Shaping a small binder for bacteriohemerythrin

A proline set within a helix is the most distinctive residue of this site on bacteriohemerythrin from Bacteroidales. Its ring has no backbone NH to donate and presents a small nonpolar surface. The binder is a helical miniprotein of 85 residues.

Target sequence: MKIVEWSPKYSVSIKSIDDDHIKLLNTINKLFDSISKGKANAVIYDILNELEQYSNFHFNREETFFRQTNYPESVEHIKEHEAFKQKIQEIKKEVSDNKSIAIPELLGFLSSWLKDHIANSDKAYEEHFKKHGVV

Starting binder sequence: MTLKELFEEVYKEMKKYGLDENAEDFRENFNEAYERIKNGEVDSVYKEDLGGIAAFAAVLKLRGEDKKAMRILKEFKKFIEELSQ

The two are predicted to dock like this:
Amino acid sequence: MKIVEWSPKYSVSIKSIDDDHIKLLNTINKLFDSISKGKANAVIYDILNELEQYSNFHFNREETFFRQTNYPESVEHIKEHEAFKQKIQEIKKEVSDNKSIAIPELLGFLSSWLKDHIANSDKAYEEHFKKHGVV
Amino acid sequence: MTLKELFEEVYKEMKKYGLDENAEDFRENFNEAYERIKNGEVDSVYKEDLGGIAAFAAVLKLRGEDKKAMRILKEFKKFIEELSQ
């Protein structure tokens, strides 16, 4: 069973961005399943690589659209992106230092990211991008 | 509340949310960890076997149960700190 499924509340009506969000949902479900099975240590570095790729591709895509459309809230939005990148590096260090709570903490962080950033901060740019022809 | 009581609450809640297979996996891992704790073998327990409690708190956050999630994480953190002594 998946702990998160795609729903319209995550969509910003732009296929490339929605596809990025779907990849993140799959990563969250994979992480939860591995924790519940006691197998998280075997997959954690693959999960972290997926999240770094997400942050590289997805944030660059959004920030390019911000620049192209002069999105008014871009500075605040980019701060959230930088906080995500910083958190991932903190988790990587904690995992390499063998801190046992780091892996469940990552899942908690990703759950908040989905709720607070994707379903909220990303949703906020939907009308602006539509108005400026971003599809 | 005891660690076993916290586990039983989490187990019931996982099944209530339709996570029955995950709940059984967690129960197996918890039982192994709990026996090690009772035998004083705490060094090997913490990373893999109790993580399901914190993972389920993340599920509760996704479902809008933030108060319950924070209480569960608070109780869990207390036990982890006690085990680390």

All structures and binding changes here are a computer model's predictions, not observations. Each trial is built on, and compared with, the best design so far. Substitutions are always in the binder, which begins with no reliably modelled placement on the target.

Trial 1. Is binding better after Tyr46Leu + Gly51Gln, or not?

Prediction: better, yes, and both are kept. The binder now settles into a definite position. In its third helix, Gln51 hydrogen bonds to the backbone of the target's Ser100 and rests against that proline, Pro104. Leu46 makes no lasting contact. Glutamine's reach and polar tip offer a plausible anchor, though neither substitution is tested alone.

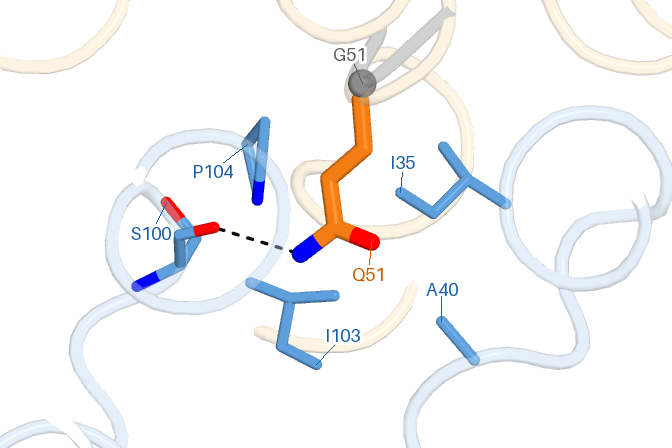
Gly51Gln near target Ser100 and Pro104, with old side chains gray, new ones orange and target residues blue in these close-ups. Dashes in these pictures mark polar contacts in a single prediction; the text goes by what most predictions agree on, which may be fewer bonds.

Trial 2. Would the Leu19Phe + Phe76Ala variant be a stronger or a weaker candidate for binding?

Prediction: much weaker, it seems, with no dependable placement. Beforehand, loop residue Leu19 lies against the target's Ile3 and Phe32, and Phe76 in the fourth helix covers target Ile101. Alanine probably cannot replace that ring, but the pairing leaves the cause open.

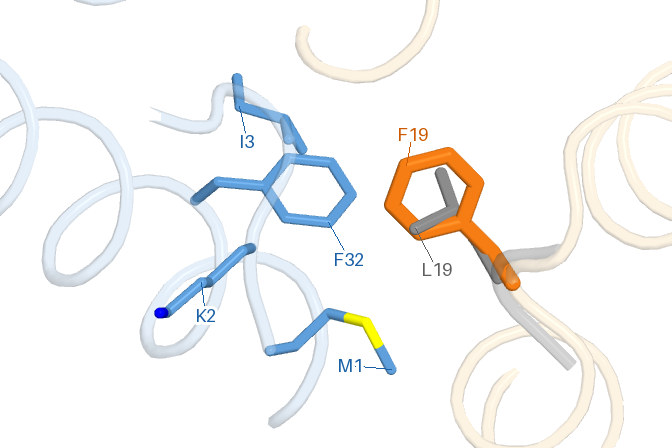
Leu19Phe beside target Met1, Ile3 and Phe32.

Trial 3. Is binding lower or higher after Ala58Gly?

Prediction: lower. Ala58, in the third helix, touches the target's Leu107. Gly58 trades this for a backbone hydrogen bond to target Ser111. Binder residues Lys61 and Leu62 gain contacts, but Ala55 loses target Phe32. In this setting, the lost nonpolar contacts may outweigh the gains.

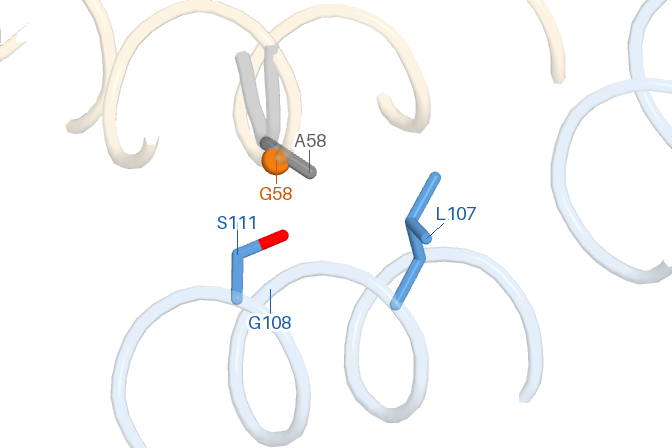
Ala58Gly with target Leu107, Gly108 and Ser111.

Trial 4. Does Asp25Arg + Asp66Phe leave the binder binding better or worse?

Prediction: far worse, and the model cannot place it with confidence. Asp25, in the second helix, had lain against the target's Lys37, while Asp66, in the fourth, formed a salt bridge with target Lys115. Removing negative charge beside these lysines, and adding positive charge near one, is a likely cause.

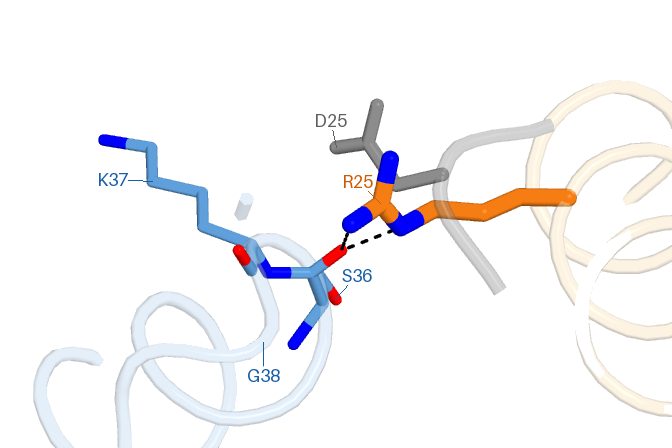
Asp25Arg near target Ser36, Lys37 and Gly38.

Trial 5. What is the binding consequence of Ala54Gly?

Prediction: enhanced binding, so Gly54 stays. The methyl group of Ala54 presses on the target's Pro104, whereas glycine only grazes it. Less contact does not itself explain a gain; perhaps the third helix sits more comfortably with room left over the proline.

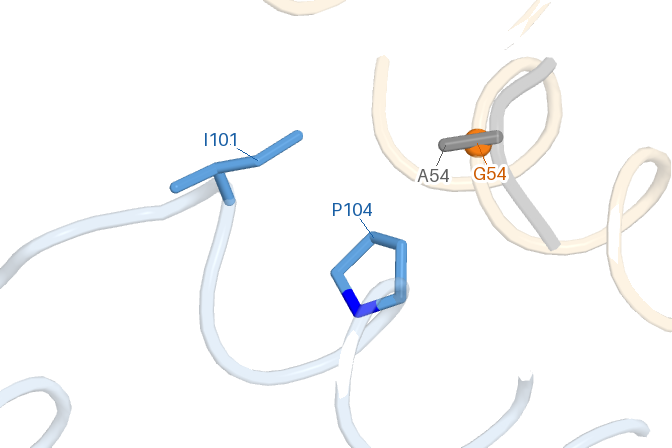
Ala54Gly facing target Ile101 and Pro104.

Trial 6. Does Glu48Leu + Lys61Glu make this a weaker binder?

Prediction: yes, weaker. Early in the third helix, Glu48 hydrogen bonds to the backbone of the target's Ala40 and Asn41. Leucine still touches Asn41, but its side chain cannot make such bonds. Further along, Glu61 keeps Lys61's hydrogen bond to target Ser112 and loses the one from its backbone to target Lys115. Either loss could matter.

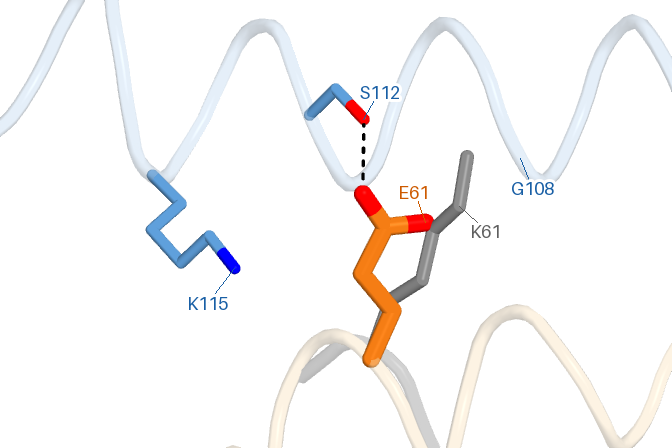
Lys61Glu with target Gly108, Ser112 and Lys115.

Trial 7. Is binding better after Asn22Tyr + Phe76Tyr, or not?

Prediction: better, and both carry forward. Asn22, in the second helix, touches the target's Met1, Phe32 and Ser36, hydrogen bonding to the serine. Tyr22 bonds to the Met1 backbone instead and extends across Ile3 and Asp33 too. Tyr76 keeps target Ile101 and adds Pro104. Broader aromatic coverage seems to outweigh a few contacts lost nearby.

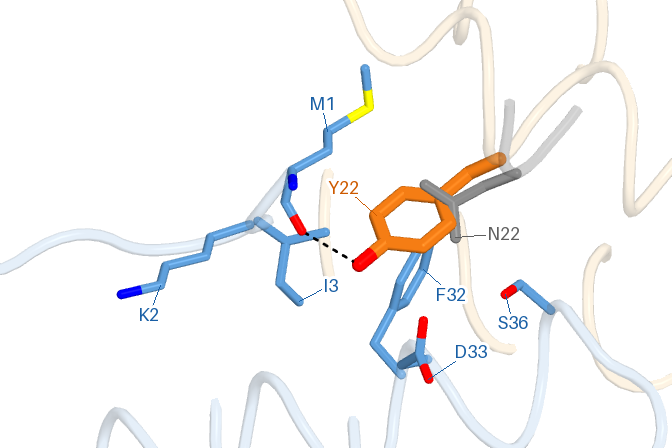
Asn22Tyr among target Met1, Ile3, Phe32, Asp33 and Ser36.

Trial 8. Would Gln51Gly + Lys61Met make a stronger or a weaker candidate?

Prediction: far weaker, it seems, with no settled binding position. Glycine removes the side chain that reached the target's Ser100 and Pro104, recalling the starting design. Lys61 had bonded to target Lys115 through its backbone, which methionine could in principle also do. Suspicion therefore leans toward position 51, without proof.

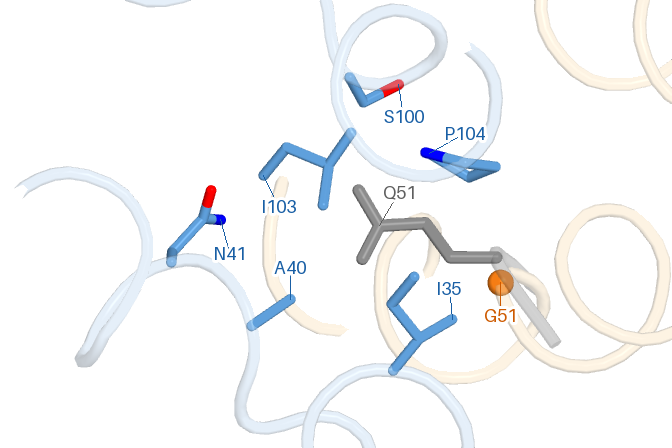
Gln51Gly near target Ile35, Ser100, Ile103 and Pro104.

Trial 9. Is binding lower or higher after Met14Val + Lys61Arg + Tyr76Val + Ile80Leu?

Prediction: much lower. In the first helix, Val14 loses methionine's contact with the target's Phe32. Val76 hardly reaches target Ile101 and leaves Pro104, although Leu80 keeps Ile101 and adds Ser100. Arg61 bonds to target Ser112 rather than Lys115, and several binder contacts with target Met1 disappear. The shorter side chains at 14 and 76 plausibly leave nonpolar surface uncovered.

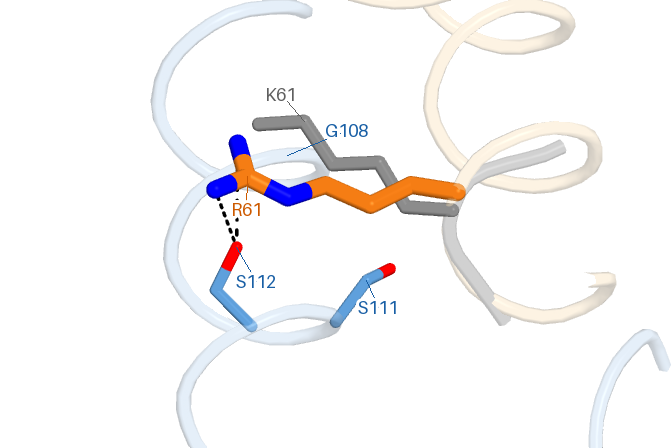
Lys61Arg beside target Gly108, Ser111 and Ser112.

Trial 10. Does Ala55Tyr + Leu62Gln leave binding better or worse?

Prediction: far worse, and no reliable complex emerges. Both positions are in the third helix, where Ala55 had nestled against the target's Phe32 and Ile35, and Leu62 against its Ile3 and Ser111. Tyrosine may be too large for the first spot, and glutamine too polar for the second.

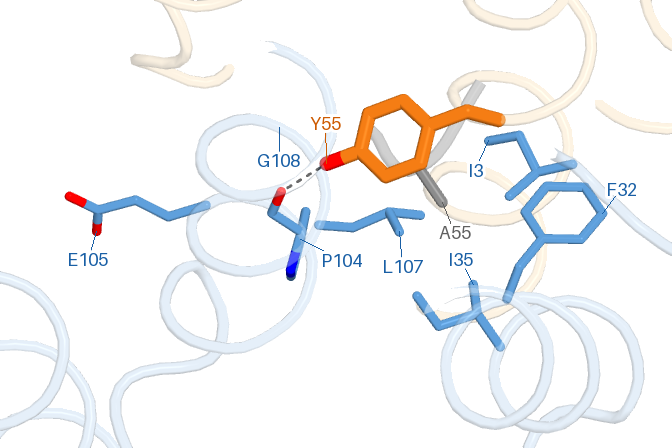
Ala55Tyr amid target Phe32, Ile35, Pro104 and Leu107.

Trial 11. What does Glu21Ala + Gly52Ala do to binding?

Prediction: reduced binding. Ala21, in the second helix, loses glutamate's contact with the target's Met1. Ala52, in the third, leans on target Ile35, which glycine only brushed. Binder Glu48 and Gln51 gain contacts, while Ile80 leaves target Ile101. This mixed exchange does not clearly explain the decline.

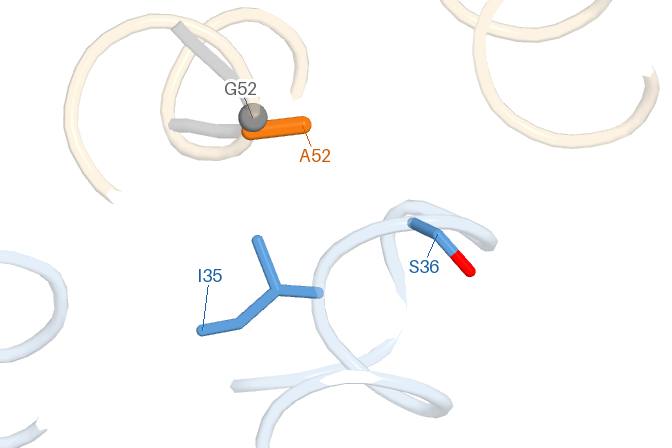
Gly52Ala next to target Ile35 and Ser36.

Trial 12. Does Lys47Leu + Leu73Phe weaken the binder?

Prediction: no, they strengthen it, and both are retained. Leu47, in the third helix, has less contact with the target's Ser100 than lysine did. In the fourth helix, Phe73 reaches target Pro104 and Glu105, where leucine had no steady partner. Binder Lys61 also gains a hydrogen bond to the backbone of target Gly108. The ring may help, but its share is unknown.

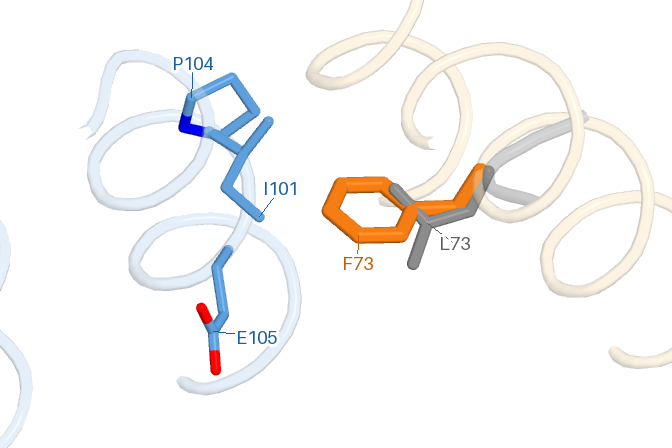
Leu73Phe with target Ile101, Pro104 and Glu105.

Trial 13. Is binding better after Asp20Gln + Gln51Tyr, or not?

Prediction: not better; about unchanged, so neither is adopted. Position 20 stays clear of the target. Tyr51 spreads over the target's Ile35, Ala40, Ser100, Ile103 and Pro104, and hydrogen bonds to Asn41 in place of the Ser100 backbone. This position apparently accepts another large side chain with a polar tip, but extra contact brings no evident advantage.

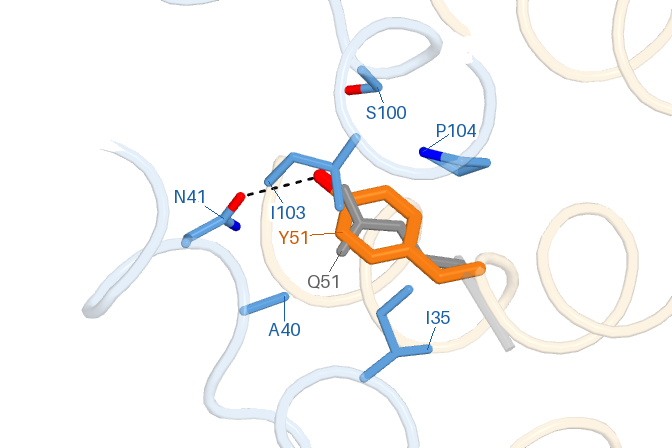
Gln51Tyr among target Ile35, Ala40, Asn41, Ser100, Ile103 and Pro104.

Trial 14. Would Leu19Phe + Phe73Leu give a stronger or a weaker candidate?

Prediction: neither; it seems equivalent and is set aside. Phe19 adds the target's Ile3 and Phe32 to leucine's contact with Met1, while Leu73 gives up target Pro104 and Glu105. Gain and loss may cancel. Phe19 being tolerated here also points toward Phe76Ala as the trouble in trial 2, although the surrounding design has changed.

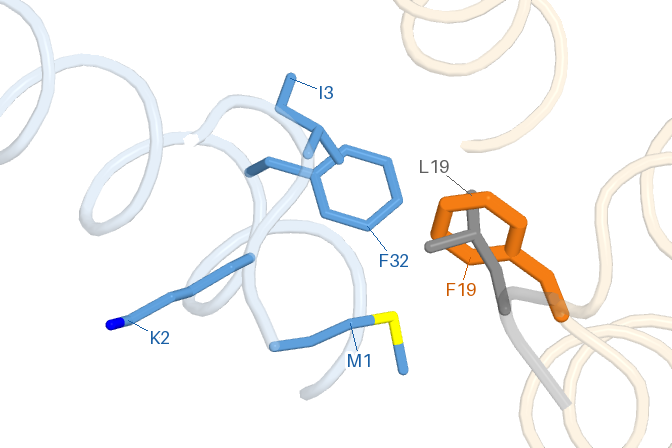
Leu19Phe against target Met1, Lys2, Ile3 and Phe32.

Trial 15. Is binding lower or higher after Ala58Ile + Phe73Leu?

Prediction: much lower. Leu73 again loses the target's Pro104 and Glu105. Ile58 touches target Gly108 as well as Leu107, but binder Lys61 loses its hydrogen bonds to target Gly108, Ser112 and Lys115. Since Leu73 was tolerated alongside Phe19, a reasonable inference is that bulky isoleucine props the helices apart.

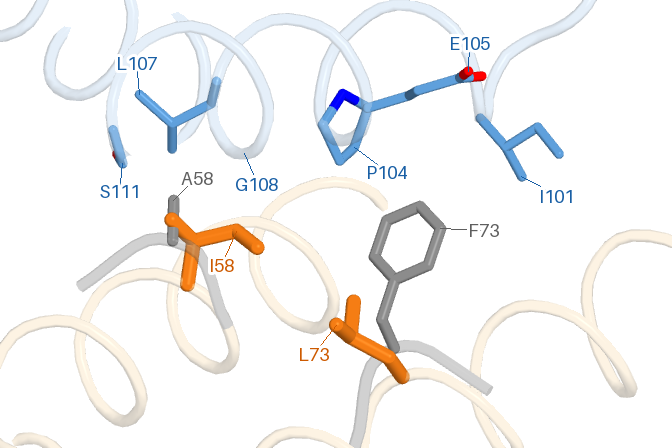
Ala58Ile and Phe73Leu with target Pro104, Glu105, Leu107 and Gly108.

Trial 16. Does Phe7Tyr + Glu13Asp + Ala58Gly + Ser84Leu leave binding better or worse?

Prediction: better, and all are kept. Positions 7 and 13 in the first helix and 84 in the fourth have no steady target contact, before or after. Gly58 again exchanges the target's Leu107 for a backbone hydrogen bond to Ser111, while binder Glu21, Leu47 and Glu48 gain contacts. Ala58Gly alone was unfavorable in trial 3, so either its effect depends on the surrounding design or the other substitutions help indirectly.

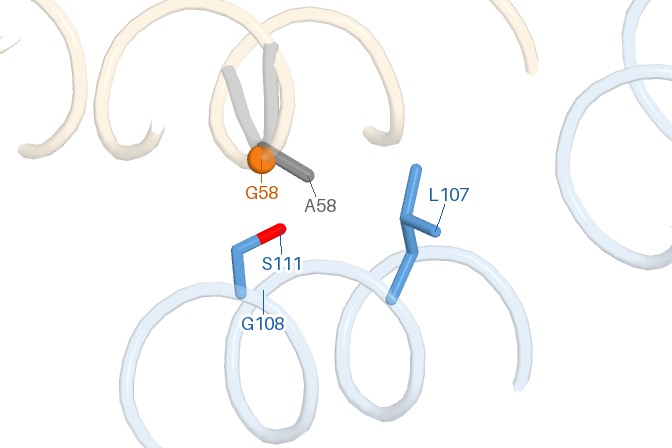
Ala58Gly opposite target Leu107, Gly108 and Ser111.

Trial 17. What is the binding consequence of Asp25Ile + Glu48Phe + Gly54Arg + Leu62Tyr?

Prediction: greatly reduced binding, with no trustworthy placement. Asp25 had touched the target's Ser36, and Glu48 had bonded to its Ala40 and Asn41 backbone, which a phenylalanine side chain cannot do. Arginine adds bulk over target Pro104, where even alanine fared worse than glycine. Tyrosine may crowd target Ile3 and Ser111, which leucine fitted against. No single culprit can be identified.

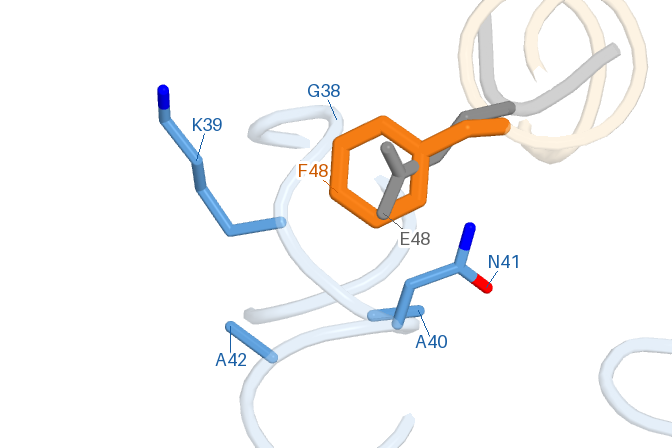
Glu48Phe, laid onto the earlier design's pose, with target Gly38, Lys39, Ala40 and Asn41.

The best design overall comes from trial 16. It is predicted to bind far better than the start, with a confidently modelled interface.

Final binder sequence: MTLKELYEEVYKDMKKYGLDEYAEDFRENFNEAYERIKNGEVDSVLLEDLQGIGAFAGVLKLRGEDKKAMRIFKEYKKFIEELLQ

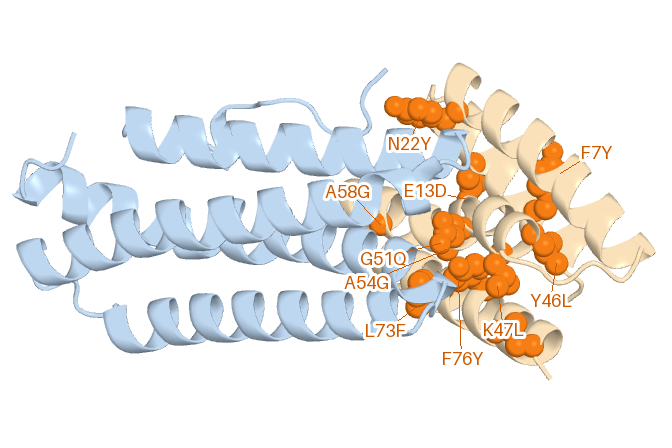
The whole final complex, with the target pale blue, the binder pale orange and side chains that differ from the start as orange spheres.

What does this target want from a binder? The predictions favor a close-lying third helix with small residues at its center: Gly54 over the target's Pro104, Ala55 against its Phe32 and Ile35, and glycine or alanine at 58, depending on context. Around these, they favor nonpolar coverage, with Val59 and Leu62 on target Ile3, Tyr22 across target Met1, Ile3 and Phe32, and Phe73, Tyr76 and Ile80 on the patch formed by target Ile101 and Pro104.

The favored polar anchors are Glu48 at the backbone of target Ala40 and Asn41, glutamine or tyrosine at 51 near target Ser100, Lys61 along target Gly108, Ser112 and Lys115, and Asp66 paired with Lys115. The modelled results argue against bulk at 54, 55 or 58, small side chains at 51 or 76, replacing Leu62, and removing the acids at 25, 48 or 66. Most of these warnings come from combined substitutions, so they are firmer as a pattern than for any single position.